Binder mutations at the acidic face of a halobacterial PRC-barrel protein

The starting design was an 87-residue, three-helix minibinder against a PRC-barrel domain-containing protein from Halobacteria. All structures and binding changes described here came from a computational model, and none was measured.

Target sequence: MCATFTAEDEGKDVVNDNGDQIGIVTEVDAGTAYVDPDPNVTDTFKSQLGWGDADEEAYPLDENNVKAVTDREIRLKRL

Starting design: SSAAERAALRKREEERVKDLLSDYISWVRAAEKKHPELESLRMRLRRMKIELVRRKKEMSDEEFRRFKREVEEFVRRVEREVRKALQ

Predicted structure:
Amino acid sequence: MCATFTAEDEGKDVVNDNGDQIGIVTEVDAGTAYVDPDPNVTDTFKSQLGWGDADEEAYPLDENNVKAVTDREIRLKRL
Amino acid sequence: SSAAERAALRKREEERVKDLLSDYISWVRAAEKKHPELESLRMRLRRMKIELVRRKKEMSDEEFRRFKREVEEFVRRVEREVRKALQ
């Protein structure tokens, strides 16, 4: 039903619905992808993804925000 | 087979280098709280980690060995700089 990630997804770009770079998957642990955000991502957009509380190196990606997964990227739904 | 064994070894080495970078990033981040001049070390470690995860599937074994040596050399420098700052 929801996407479950594996180590094969490490290195994929995470992009918003418009195709803008949001970050990169740097770790997958227990099926959860962790995203190192692009420096250009606004605090508002990070907050919409649940990434707003602490200054972290990488944040867990909520699978419910995922629209599609390809060989090279994870595309997010419109927020 | 021999090819499968080499591929499995390469994947384990990739993960080991990624974990090494993650450990040092965490250590520098903690030290940065009192020594903000260390930020450049963490940012370079971060760039190395991103390079690894983006390019690991495309790196030849020779390219990976060079990358691994570069990481190991830089980590030794990070270790010296952080210990010096914490003194």
């Amino acid at each position: 039903m929801c996407a479950t990630f594996t180590a094969e997804d490490e290195g994929k770009d995470v992009v918003n619905d418009n195709g803008d770079q949001i970050g990169i998957v740097t770790e997958v642990d227990a099926g959860t992808a962790y995203v190192d955000p692009d420096p250009n991502v606004t605090d508002t957009f990070k907050s919409q993804l649940g990434w707003g509380d602490a200054d972290e190196e990488a944040y867990p990606l909520d699978e419910n925000n995922v629209k599609a997964v390809t060989d090279r990227e994870i595309r997010l739904k419109r927020l | 087979s021999s090819a499968a064994e080499r591929a499995a070894l390469r994947k384990r080495e990739e993960e080991r280098v990624k974990d090494l970078l993650s450990d040092y990033i965490s250590w520098v981040r903690a030290a940065e709280k009192k020594h903000p001049e260390l930020e450049s070390l963490r940012m370079r470690l971060r760039r190395m980690k991103i390079e690894l995860v983006r390019r690991k599937k495309e790196m030849s074994d020779e390219e990976f060995r060079r990358f691994k040596r570069e990481v190991e050399e830089f980590v030794r420098r990070v270790e010296r700089e952080v210990r010096k700052a914490l003194q």

The binder presented its first two helices to a strongly acidic surface. On helix 2, Val53 rested against the target's Gly11 and Thr26, while Arg42, Arg46, Arg54, Lys56 and Lys57 formed salt bridges with target Glu57, Asp36, Asp13, Glu10 and Glu8, respectively. On helix 1, Lys11 paired with target Glu8, Lys18 paired with Glu10 and Glu27, and Ile25 and Arg29 lay against the loop carrying Glu57. Each trial mutated the best design so far, called the parent sequence.

1. Under I50M/K56L/K57N, the interface was predicted to become much weaker. On the binder's helix 2, Ile50 had grazed target Ile24, Thr26 and Asp36, and the lysines had paired with Glu10 and Glu8. The variant could not be placed reliably. Losing positive charge opposite those glutamates was a plausible cause, though the methionine's share could not be separated.

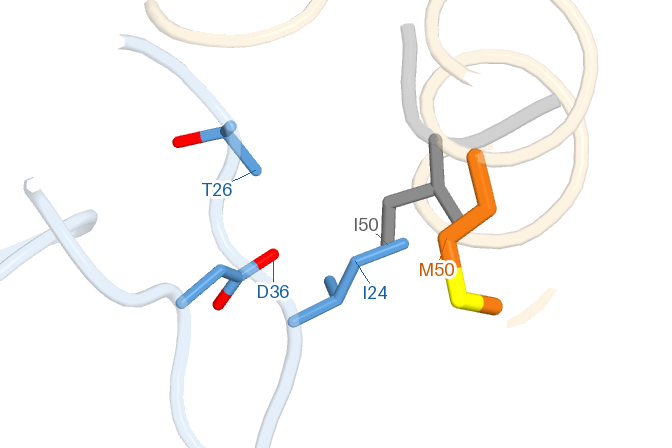
I50M near target Ile24, Thr26 and Asp36, with the old side chain gray, the new one orange and target residues blue. The close-ups each come from a single predicted structure, whose polar contacts are dashed; some don't hold up in repeat predictions, and the text doesn't count them.

2. Relative to the parent sequence, S2N/D23N/V75I gave an equivalent predicted binder. These positions, on helices 1 and 3, had no lasting contact with the target before or after, which probably explained the indifference. The parent sequence was retained.

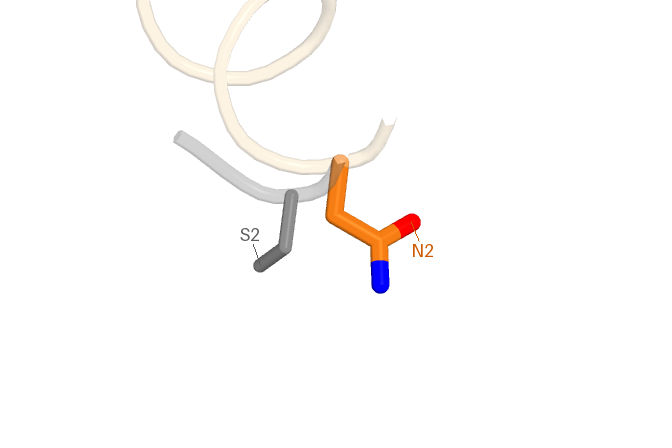
S2N, with no target residue close enough to be drawn.

3. With K49E, predicted binding deteriorated sharply, and no dependable binding mode emerged. Lys49 on helix 2 had only brushed target Thr26, so direct contact explained little. More likely, reversing its charge brought repulsion from the surrounding acidic surface.

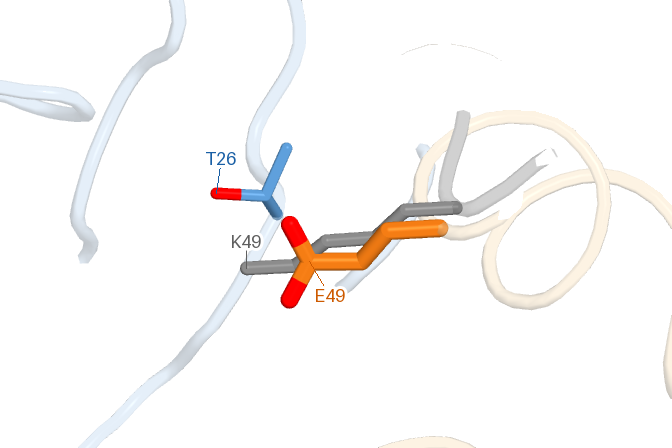
K49E beside target Thr26.

4. Under R42S, the modelled interface became neither stronger nor weaker. Serine gave up the salt bridge from helix 2 to target Glu57, and the binder's Arg29 also stopped leaning on that glutamate. This pairing with a loop residue appeared dispensable, but its removal gained nothing and was not kept.

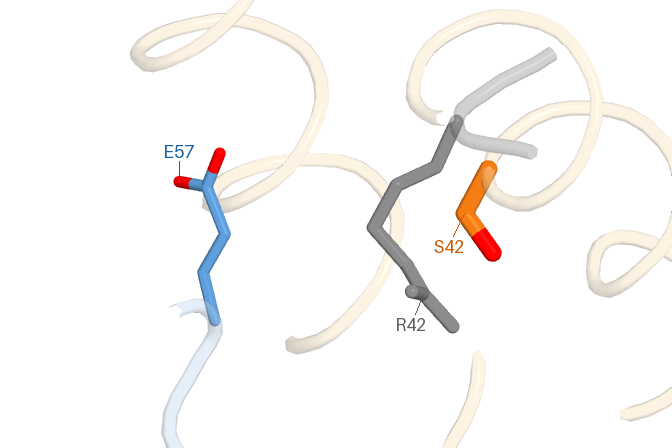
R42S near target Glu57.

5. R54L made the design a far poorer predicted binder than the parent sequence. Arg54 on helix 2 had both paired with target Asp13 and lain against Ile24. Leucine could offer a nonpolar surface but no charge, and the variant's placement became uncertain, suggesting that hydrophobic contact alone was insufficient here.

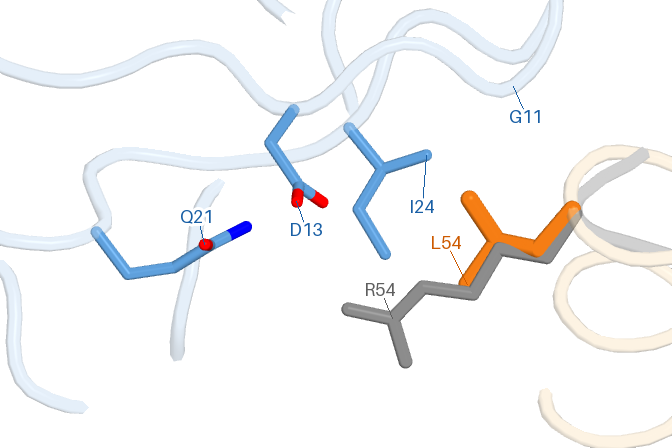
R54L laid onto the earlier pose, with target Gly11, Asp13, Gln21 and Ile24.

6. With R46A, predicted binding fell below that of the parent sequence. Arg46 on helix 2 had stretched along target Asp36 and formed a salt bridge with it. Alanine had neither the reach nor the charge, which probably accounted for the lack of a well-defined complex.

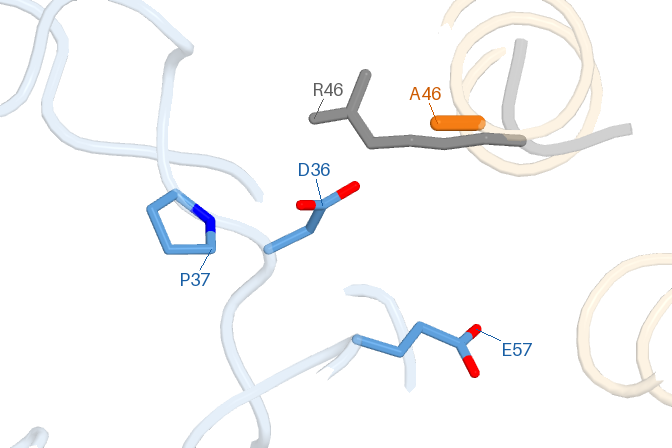
R46A with target Asp36, Pro37 and Glu57.

7. Under V53F, the computed interface became much weaker, with no settled arrangement of the two proteins. The binder's Val53 had fitted against target Gly11 and Thr26. Glycine lets a neighboring helix approach the backbone closely, so the likeliest reading was that an aromatic ring did not fit the space.

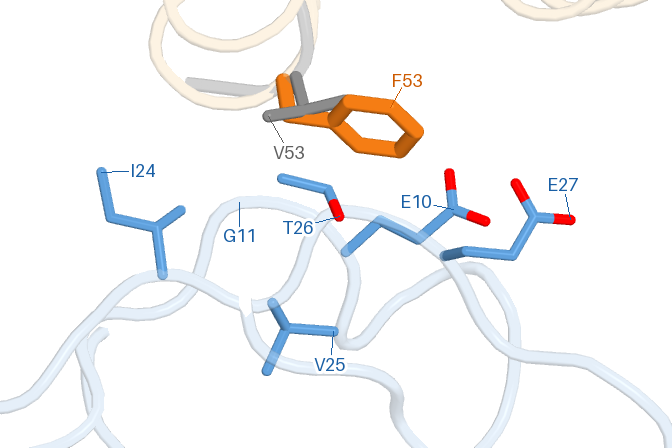
V53F laid onto the earlier pose, with target residues including Gly11 and Thr26.

8. Relative to the parent sequence, R29Q/I50E/V53L produced a much poorer predicted binder, whose position was unresolved. The mutations neutralized an arginine that had hydrogen-bonded to the backbone of target Asp55, put an acid near Ile24 and Asp36, and enlarged the residue over Gly11. Any of them could have contributed.

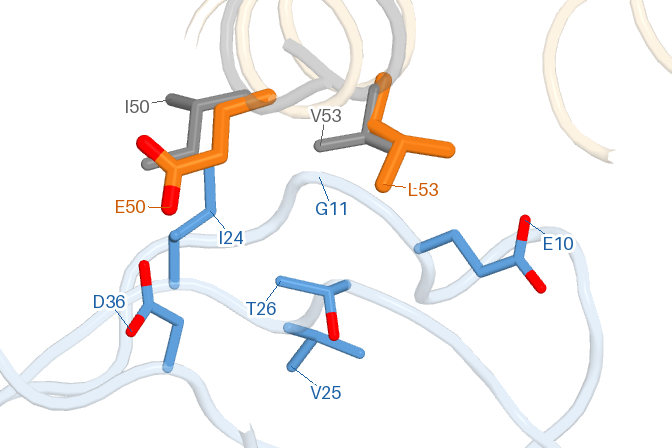
V53L and I50E with target residues including Gly11, Ile24, Thr26 and Asp36.

9. With R46H/R54E/K57H, predicted binding dropped steeply. These helix 2 positions had formed salt bridges with target Asp36, Asp13 and Glu8. Histidine is shorter and mostly uncharged at neutral pH, and glutamate would be expected to repel Asp13. No trustworthy pose remained, and the damage could not be apportioned.

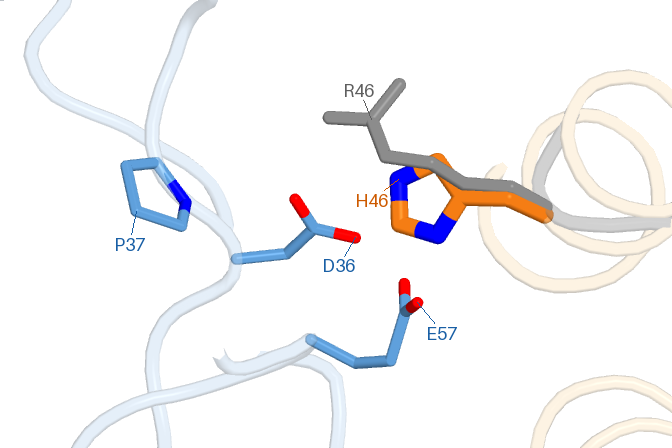
R46H laid onto the earlier pose, with target Asp36, Pro37 and Glu57.

10. Under R29H/R46M/R54L, the interface was predicted to weaken, and the binder adopted a different pose. The arginines had engaged target Asp55 and Glu57, Asp36, and Asp13, respectively. Now His29 touched Glu8, Met46 lay against Glu10, Gly11 and Thr26, and Leu54 met Asp36. The new contacts apparently did not repay the lost charge pairing. Why this variant suffered less than R54L alone was unclear.

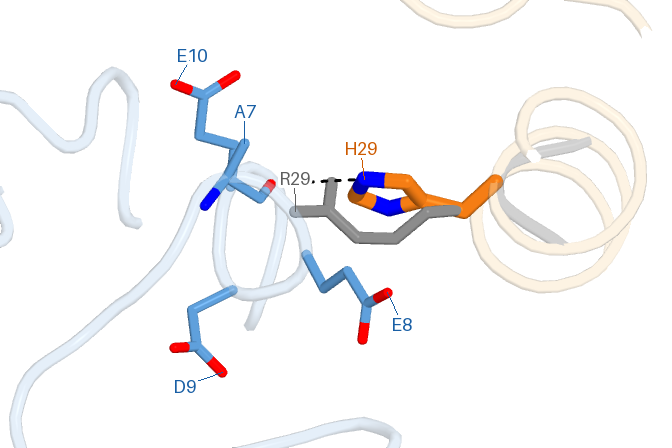
R29H with target Ala7, Glu8, Asp9 and Glu10, the old binder laid onto the new pose.

11. I25K left the design an equivalent binder to the parent sequence in the prediction. On helix 1, lysine preserved the isoleucine's contact with target Glu57 and added salt bridges to Asp36 and Glu57. The binder's Asp19 no longer sat close to the like-charged Glu27, but Arg29 lost its hydrogen bond to the target's Asp55 backbone. The gains and losses may have cancelled, and the mutation was not adopted.

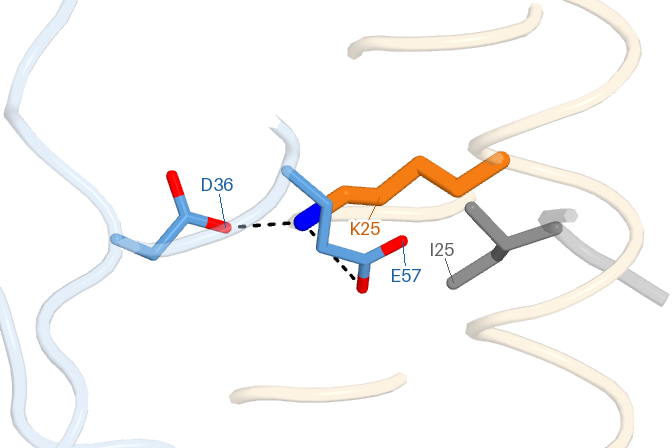
I25K with target Asp36 and Glu57.

12. With K18H/K49T/I50Y, modelled binding deteriorated greatly, and the model could not settle on a complex. The binder's Lys18 had bridged target Glu10 and Glu27, while Lys49 and Ile50 had lightly touched the strand carrying Thr26. Reduced positive charge, crowding by tyrosine, or both might have been responsible.

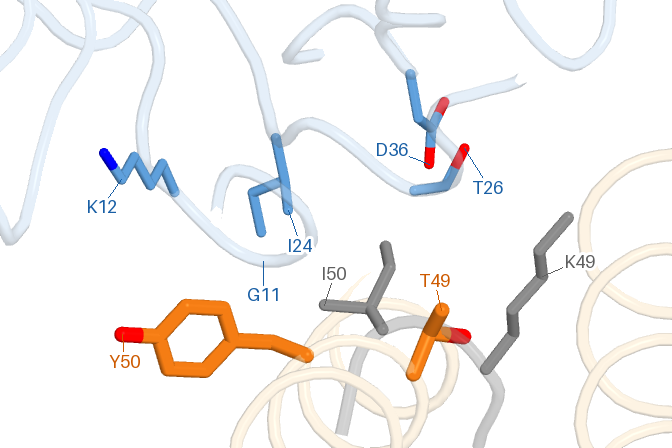
I50Y and K49T with target residues including Ile24, Thr26 and Asp36.

13. Under I50F/V53K/K57H, the predicted interface became far weaker and its geometry uncertain. Larger side chains replaced the compact pair facing target Gly11, Ile24 and Thr26, and the lysine that had paired with Glu8 was removed. The result was consistent with limited room beneath helix 2, although it isolated no single mutation.

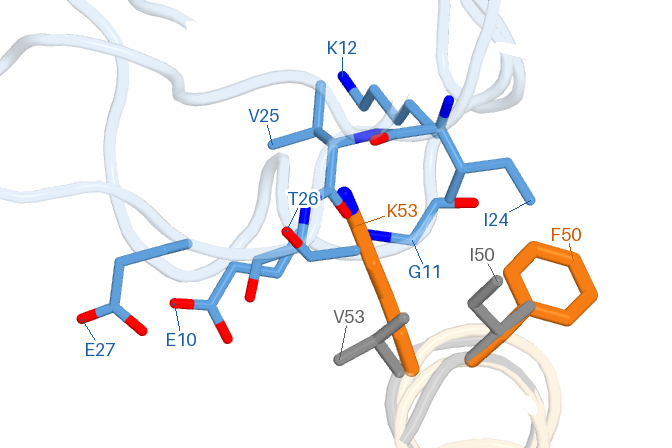
I50F and V53K laid onto the earlier pose, with target residues including Gly11, Ile24 and Thr26.

14. Relative to the parent sequence, R46H/R54Y/K56H yielded a much poorer predicted binder, without a credible docked position. Rings with little or no charge replaced the partners of target Asp36, Asp13 and Glu10. Since both arginines had been sensitive to single mutations, this result said little about position 56.

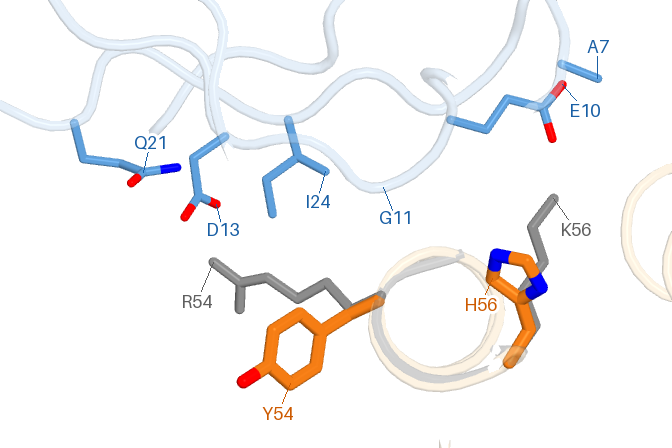
R54Y and K56H laid onto the earlier pose, with target residues including Glu10, Asp13 and Ile24.

15. With E14Y, predicted binding improved over the parent sequence. Glu14 on helix 1 had made no persistent contact, whereas tyrosine hydrogen-bonded to target Glu10. The binder's Lys56 also gained a hydrogen bond to the backbone of target Ala7. The benefit may have come both from supplying a donor and from removing a negative charge near an acidic loop. This variant became the parent sequence.

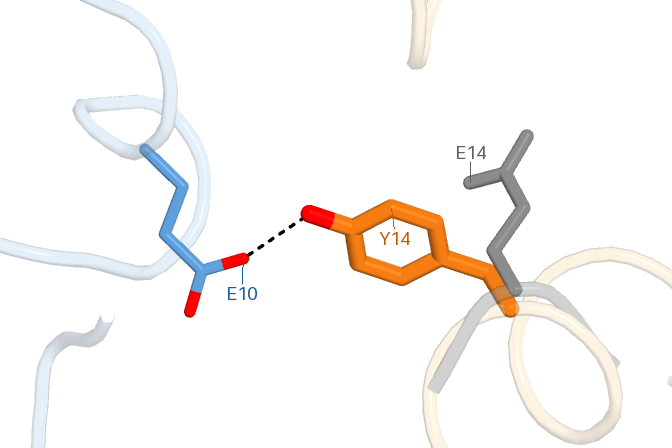
E14Y beside target Glu10.

16. Under R46F, the interface was predicted to become much weaker. In the new parent sequence, Arg46 lay along target Asp36, paired with its charge and hydrogen-bonded to the Pro37 backbone. Phenylalanine could make neither polar interaction, and no reliable pose was found. Together with R46A, this suggested that the site needed arginine's chemistry and that bulk was no substitute.

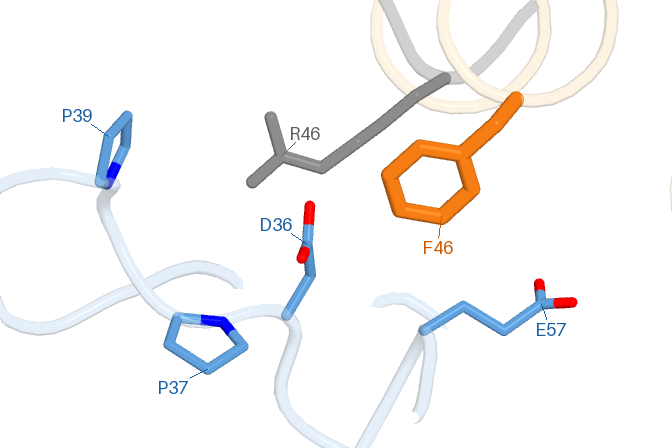
R46F with target Asp36, Pro37, Pro39 and Glu57.

17. K34R gave a binder predicted to match the parent sequence. The mutation conserved the charge at a helix 1 position where neither side chain steadily engaged the target. It was not carried forward.

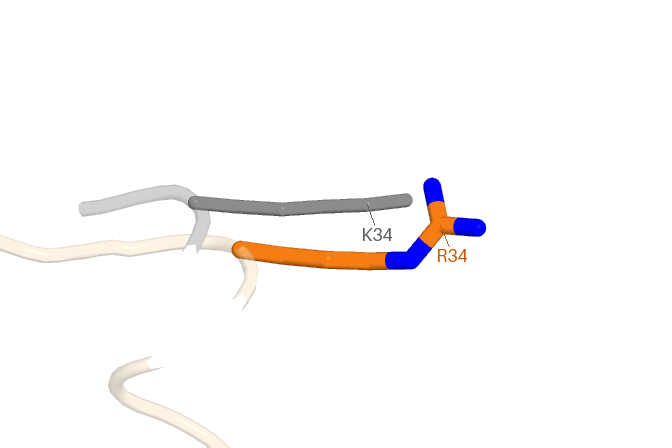
K34R, with no target residue near enough to be shown.

18. With L9A/I25L/F67L, computed binding declined versus the parent sequence. Leu25 touched target Glu57 just as isoleucine had, and binder positions 9 and 67, on helices 1 and 3, stayed clear of the interface. The contacts did not explain the loss, though shrinking those hydrophobic residues may have loosened the binder's own fold.

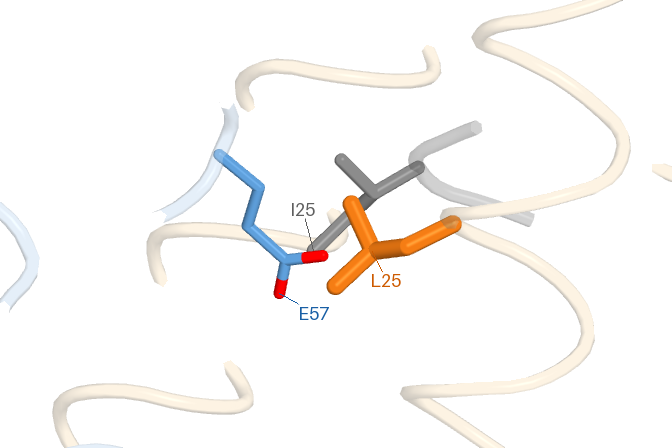
I25L beside target Glu57.

19. Under I25L/S26P/K56F, the predicted interface became stronger. Leu25 maintained contact with target Glu57, and Pro26, like the serine before it, only skimmed that residue. Phe56 gave up the hydrogen bond to the target's Ala7 backbone and found no steady partner. Elsewhere on the binder, Arg29 gained a salt bridge to Glu57 while Lys49 lost one, and Lys57 gained a hydrogen bond to the Glu8 backbone. A small adjustment in how the helices sat may have helped, but no single mutation could be credited. All three were kept.

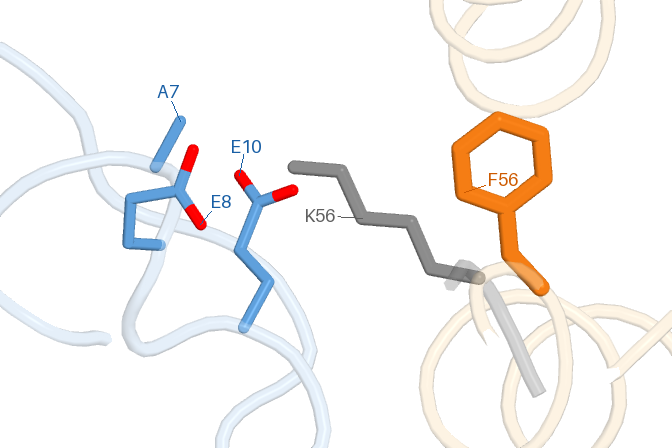
K56F with target Ala7, Glu8 and Glu10.

The best design overall was the variant from trial 19, carrying E14Y/I25L/S26P/K56F. Its interface was modelled with confidence, and it was predicted to bind far better than the starting design.

Final design: SSAAERAALRKREYERVKDLLSDYLPWVRAAEKKHPELESLRMRLRRMKIELVRRFKEMSDEEFRRFKREVEEFVRRVEREVRKALQ

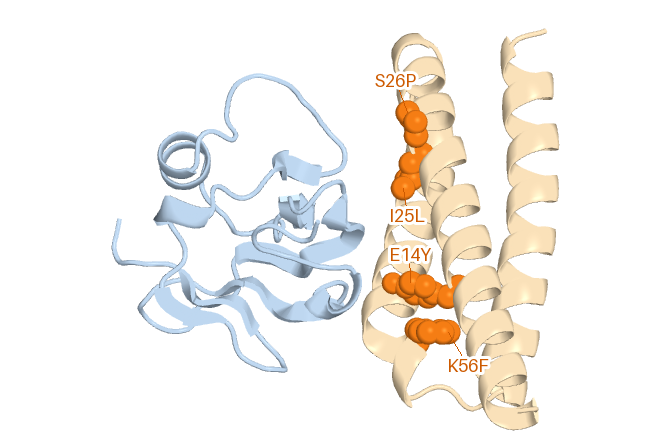
The final complex, with the target pale blue, the binder pale orange and the side chains that differ from the start as orange spheres.

The predictions favored a compact nonpolar center surrounded by long, positively charged side chains. At the center, the binder's Val53 sat on target Gly11 and Thr26, and Ile50 lay against Ile24. Around them, single mutations supported keeping Arg46 for target Asp36 and Pro37, Arg54 for Asp13 and Ile24, and Lys49, which in the final design paired with Glu27. Lys18, Arg29 and Lys57 also formed salt bridges, with target Glu10, Asp55 and Glu57, and Glu8, respectively, but were only ever mutated in combination. Tyrosine at binder position 14, within hydrogen-bonding reach of Glu10, was the only mutation shown to improve predicted binding by itself.

The predictions disfavored an aromatic ring at binder position 53, an acid at 49, and nonpolar replacements for Arg46 or Arg54. Every combination that changed Ile50 also fared poorly, though that evidence was indirect. Positions 25, 42 and 56 were more accommodating, and neither adding salt bridges at 25 nor removing one at 42 shifted predicted binding appreciably. On this acidic target, the placement of a positive charge appeared to matter more than the number of salt bridges.